A binder for this site on a Streptomyces response regulator transcription factor has two kinds of chemistry to satisfy. Helices and loops present nonpolar side chains that favor burial alongside polar groups that need hydrogen-bond partners, so covering the former risks stranding the latter. Every structure and outcome here is a computational prediction, and no binding has been measured.

Target sequence: MTTLPPARYGTPLTGRELQILVRIAQGRTYAQIAADLGLSTASVCTHVRRLLAKLGARDRAHAVGIGMRTGLIGSHAVIRPGRRWLA

Starting nanobody, the first lead: QVQLVESGGGLVQPGGSLRLSCAASGSISSLLSMGWYRQAPGEQRESVASMNIYGMAFYADSVKGRFTISRDNAKNTVALQMNSLKPEDTAVYYCHAAGLRRGDVVGYWGQGTQVTVSS

The two are predicted to dock like this:
Amino acid sequence: MTTLPPARYGTPLTGRELQILVRIAQGRTYAQIAADLGLSTASVCTHVRRLLAKLGARDRAHAVGIGMRTGLIGSHAVIRPGRRWLA
Amino acid sequence: QVQLVESGGGLVQPGGSLRLSCAASGSISSLLSMGWYRQAPGEQRESVASMNIYGMAFYADSVKGRFTISRDNAKNTVALQMNSLKPEDTAVYYCHAAGLRRGDVVGYWGQGTQVTVSS
């Protein structure tokens, strides 16, 4: 049985976690992300928890902001503007 | 601190090519991406291309298919191959790097290199 390593701040995102972050930035729901990536919604939720921890993000909006400002998900990722990204 | 040094700008005819290079030094382990912005006179600085630490590249629509960003891991260098250059590509090109430091987003800029596309 293989266990996942702990999700700690500063740990690199996996490719799957990055794919999920991009889709969150595009405004996709967990159900849409699951369909896009061939995962269950429960699996998407687990990946989201891990990527939040790795980025030190409080929530999905904060994670998208970090991804955009650091270039992890590029400045051309499609997101709907919100008040949070201005803070 | 991170220092960025650009090179490779110049004057070229329409349809020509240039290769820009940017070397990063200093506290580079905090970086999550490197890339290029450009600014023409009287215009806002705009993103051109970037590459994150995972090798994913992102491009402005205006340069897709003509510009290619790449990374030299051995030298902490990112390069921009610019083909099929047009007069509209004339600008100062700035290397930019971004990352996280103590939970804060940090960004760094190079000094810029002039690219002029003109007959």

Residues are numbered sequentially along each chain, without an antibody numbering scheme. Mutations are always in the nanobody, whose binding loops are CDR1, CDR2 and CDR3.

## Round 1: positions 33, 59 and 98

Problem: Ser33 in CDR1 hydrogen-bonds to the backbone of target Thr70 and rests against Gly71. Tyr59 in CDR2 grazes target His76, and Ala98 in CDR3 contacts target Thr70. How does S33R+Y59I+A98L fare?

Solution: It underperforms the current lead in silico and is dropped. No reliable pose emerges. Two larger side chains may crowd target Thr70, but no single mutation can be blamed.

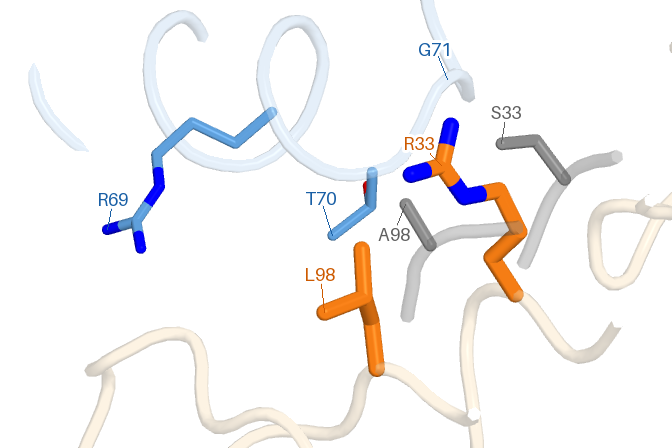
S33R and A98L near target Arg69, Thr70 and Gly71, with old side chains gray, new ones orange and target residues blue. These views use one predicted model apiece and draw its polar contacts as dashes; a bond that most other predictions lack is treated as absent in the text.

## Round 2: position 52

Problem: Asn52 in CDR2 lies against target Leu72 and hydrogen-bonds to its backbone. What does N52M do?

Solution: It is expected to reduce affinity sharply, and the complex cannot be modelled with confidence. Methionine is longer and lacks the amide, so it probably leaves that backbone group without a partner.

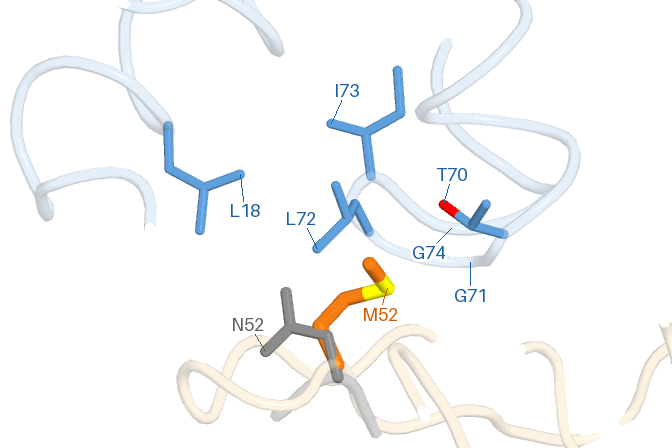
N52M, laid onto the earlier design's pose, near target Leu18 and Thr70 through Gly74.

## Round 3: position 54

Problem: Tyr54 in CDR2 covers target Pro12, Leu13, Leu18 and Leu72, and hydrogen-bonds to the Leu13 backbone. What follows from Y54R?

Solution: The variant underperforms badly in silico, with no dependable pose. A flexible, charged arginine is probably a poor substitute for an aromatic ring on this nonpolar patch.

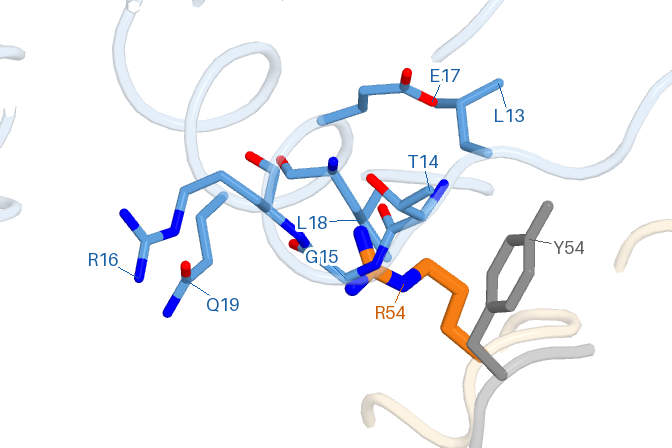
Y54R, laid onto the earlier design's pose, beside target Leu13 through Gln19.

## Round 4: position 101

Problem: Arg101 in CDR3 has no persistent contact with the target. Does R101S matter?

Solution: Predicted affinity is essentially unchanged, so the starting design remains the current lead. Serine makes no lasting contact either, which suggests that the long, charged side chain contributes little here.

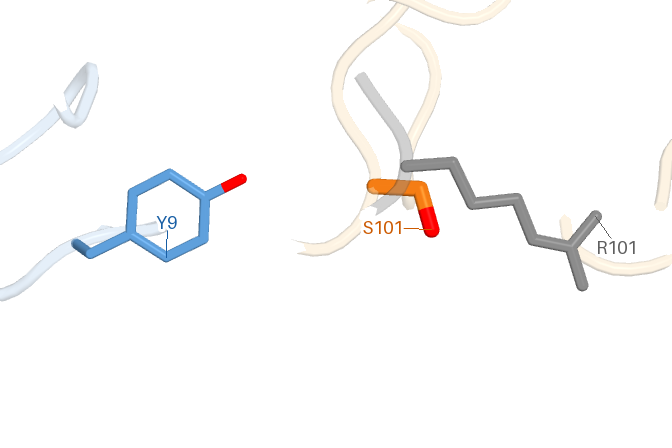
R101S near target Tyr9.

## Round 5: position 107

Problem: Gly107 in CDR3 makes no stable contact with the target. What is the effect of G107T?

Solution: This variant outperforms the start in silico and becomes the current lead. Thr107 also stays clear of the target, while the binder's Phe58 loses contact with target Leu72, so the contacts do not explain the gain. Threonine might restrain the base of the loop.

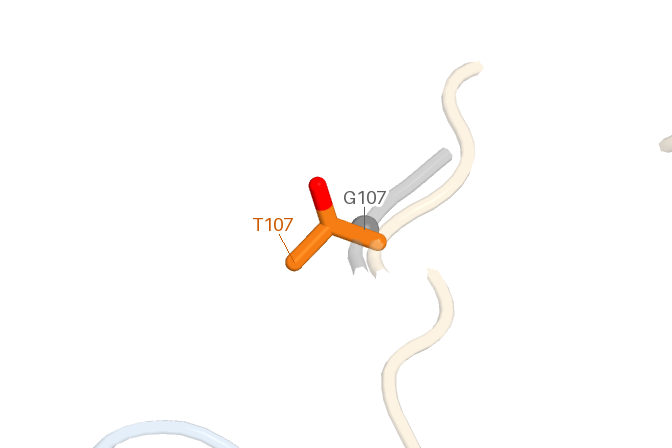
G107T, with no target residue close enough to be drawn.

## Round 6: positions 33, 99 and 102

Problem: Ser33 bonds to the backbone of target Thr70. In CDR3, Gly99 brushes that same threonine and Arg102 skims target Tyr9. How does S33T+G99Q+R102W compare?

Solution: A large reduction in affinity is expected, and the binder's placement becomes uncertain. Extra bulk around target Thr70 is a plausible cause, though the tryptophan could also contribute.

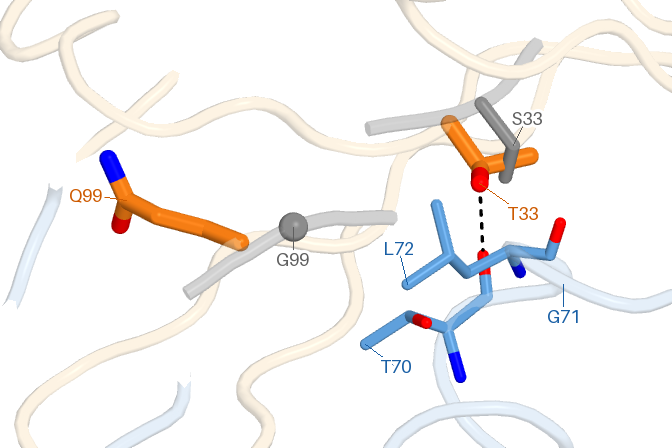
S33T and G99Q beside target Thr70, Gly71 and Leu72.

## Round 7: positions 54, 59 and 98

Problem: In the current lead, Tyr54 bonds to the backbone of target Leu13 and leans on Leu18 and Leu72. The binder's Tyr59 grazes target His76, and Ala98 meets target Thr70. What does Y54V+Y59T+A98T do?

Solution: It underperforms by a wide margin in silico and yields no trustworthy pose. Valine has neither the reach nor the hydroxyl of Tyr54, which could explain the loss, but its effect is not isolated.

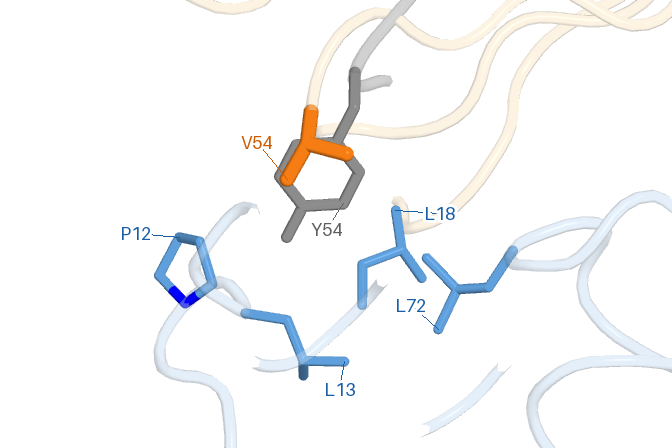
Y54V near target Pro12, Leu13, Leu18 and Leu72.

## Round 8: position 59

Problem: Tyr59 has only a glancing contact with target His76. What happens with Y59I alone?

Solution: It is expected to reduce affinity and is not kept. Isoleucine touches target His76 just as lightly, so the contacts offer no explanation.

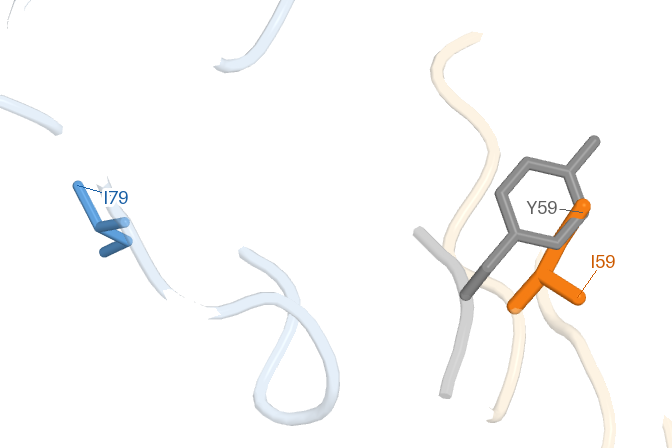
Y59I near target Ile79.

## Round 9: positions 32, 58 and 98

Problem: Leu32 in CDR1 nestles against target Thr70 and Leu72. Phe58 in CDR2 lies over target Ile73 and Gly74, and Ala98 adjoins target Thr70. How does L32Y+F58I+A98H fare?

Solution: The combination underperforms heavily in silico, without a credible pose. New rings may overfill the space around target Thr70, and isoleucine may cover the neighboring loop poorly. These effects cannot be separated.

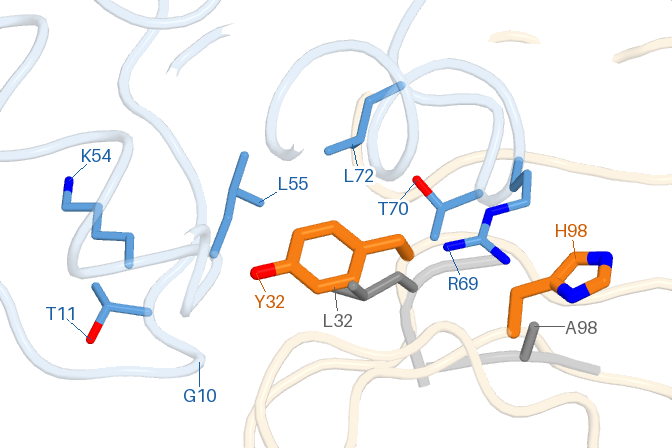
L32Y and A98H among target residues including Leu55, Arg69, Thr70 and Leu72.

## Round 10: position 33

Problem: Ser33 bonds to the backbone of target Thr70 and touches Gly71. What does another polar residue do in S33N?

Solution: The mutation is expected to reduce affinity. Asn33 keeps both interactions and also presses against target Thr70, while the binder's Leu100 loses its contact there. The hydrogen bond alone seems insufficient, and the larger side chain may disturb the surrounding fit.

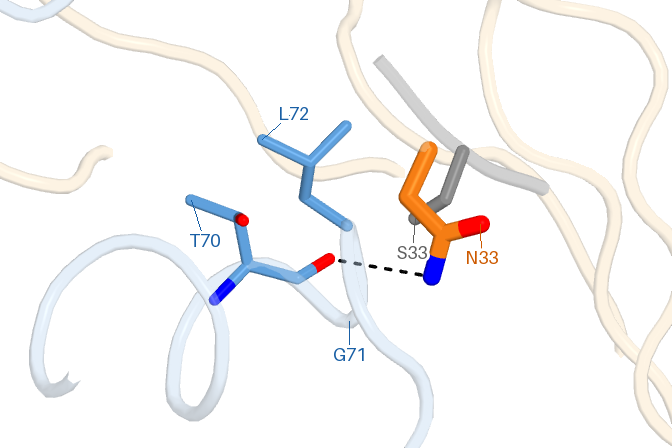
S33N beside target Thr70, Gly71 and Leu72.

## Round 11: position 99

Problem: Gly99 only brushes target Thr70. What comes of adding a ring with G99F?

Solution: Affinity is expected to fall steeply, and no convincing complex forms in the model. There may be no room for a side chain, or CDR3 may need a backbone shape that glycine adopts easily.

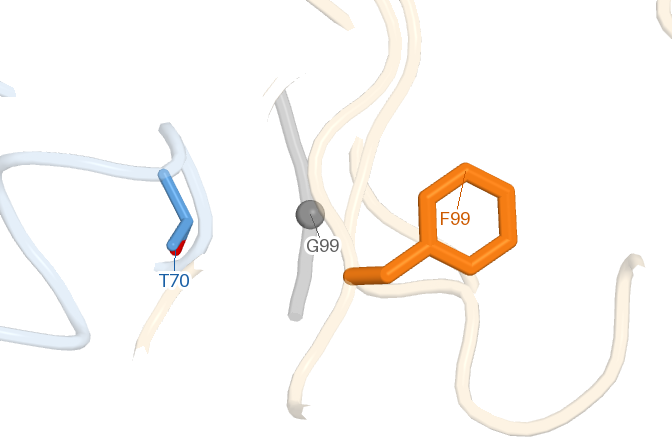
G99F next to target Thr70.

## Round 12: position 33

Problem: Ser33 sits against target Gly71, bonded to the Thr70 backbone. How does S33K compare?

Solution: It underperforms in silico. Lys33 touches target Thr70 without the hydrogen bond, and the pose shifts. The binder's Asn52 switches its backbone bond from target Leu72 to Gly71, and the Gly103 backbone gains a bond to target His62. Meanwhile, the binder's Leu32 leaves target Leu72, and Phe58 leaves target Ile73. Like asparagine, lysine appears too large for this position.

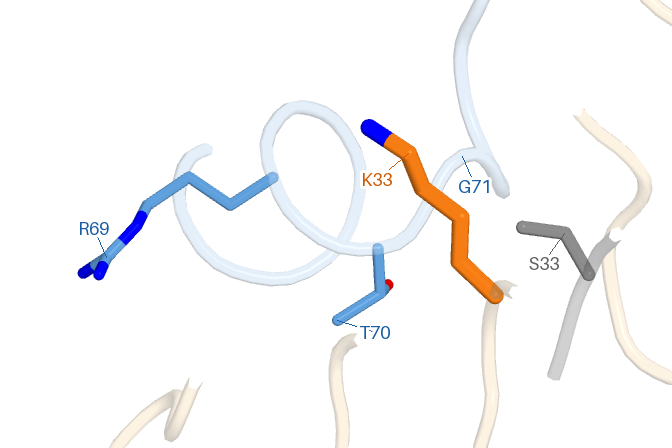
S33K near target Arg69, Thr70 and Gly71.

## Round 13: position 103

Problem: Gly103 in CDR3 hydrogen-bonds through its backbone to target Tyr9. What is the effect of G103D?

Solution: It is expected to reduce affinity greatly and gives no reliable pose. Aspartate retains the backbone groups, so the likelier trouble is its added bulk, its charge or a changed loop shape.

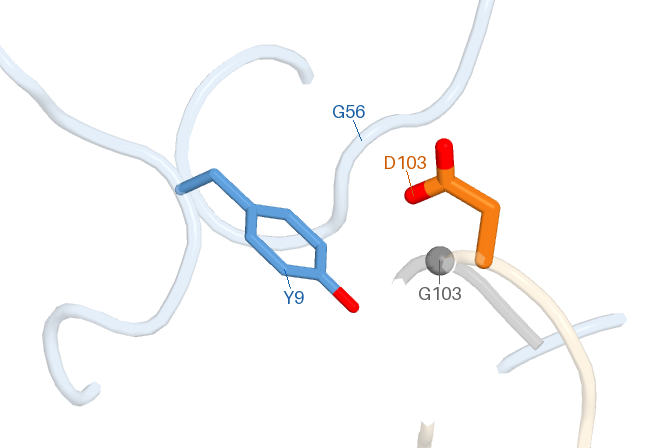
G103D near target Tyr9 and Gly56.

## Round 14: positions 59, 101 and 104

Problem: In the current lead, Tyr59 grazes target His76, Arg101 skims target Tyr9, and Asp104 in CDR3 has no lasting target contact. What does Y59I+R101S+D104G do?

Solution: It is expected to enhance affinity greatly and becomes the current lead, retaining G107T. The pose shifts: Ser101 bonds through its backbone to target Tyr9, which Gly104 now brushes, and Ile59 has no steady contact. The binder's Phe58 regains target Leu72, while Leu100 leaves target Ile66 and Gly103 gives up its bond to target Tyr9.

A more flexible, less charged CDR3 may settle better against the target. Since Y59I alone underperforms and R101S alone is neutral in the starting design, D104G is a tempting explanation. It is never tested alone, however, so the credit belongs to the combination.

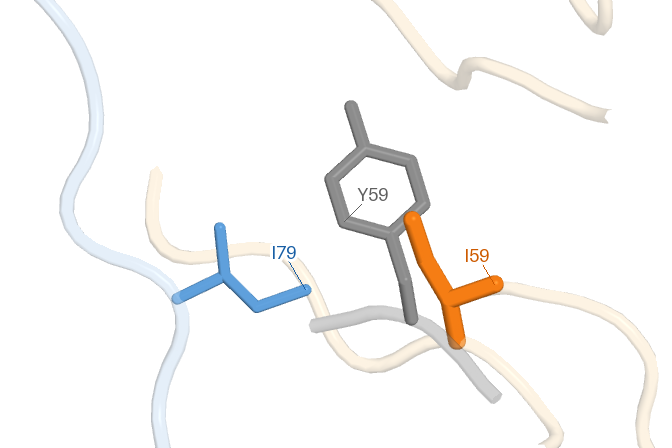
Y59I near target Ile79.

## Round 15: positions 52, 58 and 99

Problem: Asn52 bonds to the backbone of target Leu72, Phe58 spans target Leu72, Ile73 and Gly74, and Gly99 lightly touches target Thr70. How does N52E+F58L+G99P fare?

Solution: It underperforms severely in silico, and the pose is unresolved. Glutamate lacks the amide's hydrogen-bond donor, leucine offers less surface than phenylalanine, and proline constrains the backbone. Any of these could contribute.

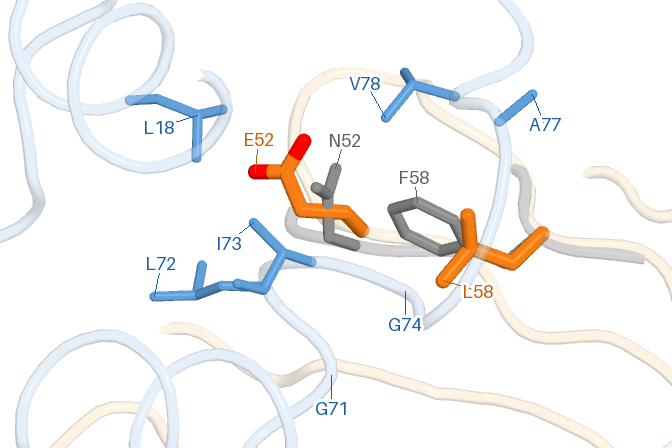
F58L and N52E, laid onto the earlier design's pose, near target residues including Leu18 and Gly71 through Gly74.

## Round 16: positions 32, 58 and 99

Problem: Leu32 contacts target Thr70 and Leu72, Phe58 covers target Leu72 through Gly74, and Gly99 grazes target Thr70. What follows from L32E+F58E+G99F?

Solution: A major loss of affinity is expected, with no dependable placement of the binder. Burying carboxylates against nonpolar surface is costly, but G99F alone underperforms badly in round 11, so the glutamates' share is unknown.

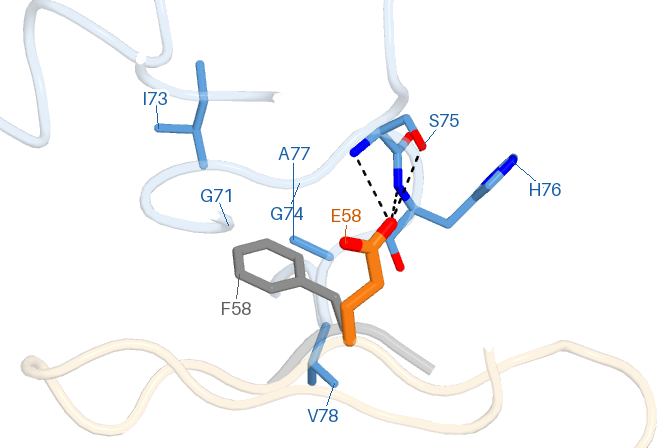
F58E beside target Gly71 and Ile73 through Val78.

## What the predictions favor

The best design is the lead from round 14, carrying Y59I+R101S+D104G+G107T. It far outperforms the start in silico and has a confidently predicted interface.

Final sequence: QVQLVESGGGLVQPGGSLRLSCAASGSISSLLSMGWYRQAPGEQRESVASMNIYGMAFIADSVKGRFTISRDNAKNTVALQMNSLKPEDTAVYYCHAAGLSRGGVVTYWGQGTQVTVSS

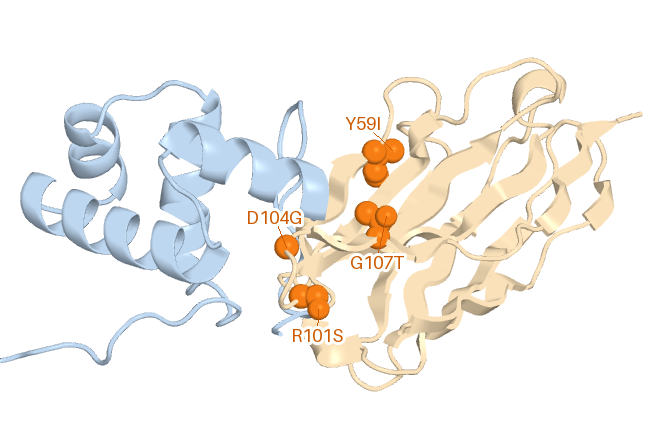
The whole final complex, with the target pale blue, the binder pale orange and side chains that differ from the start as orange spheres.

The predictions favor a close fit around target Thr70 through Gly74. The binder's small, polar Ser33 and the amide of Asn52 pair with the backbone there, while Leu32, Phe58, Ala98 and Val105 supply nonpolar contact. Aromatic Tyr54 covers target Leu18 and Leu72 and bonds to the Leu13 backbone. In CDR3, Leu100 rests on target Tyr9, Leu55 and Thr70, and the Ser101 backbone bonds to target Tyr9.

The predictions disfavor larger residues at binder position 33, loss of the amide at 52, charge in place of the ring at 54, and replacement of the glycines at 99 and 103. Leu32, Phe58 and Ala98 also look worth keeping, although they are changed only in combinations. What the models favor is preserving this core and varying positions with little direct contact, such as 101, 104 and 107, while checking mutations both alone and together.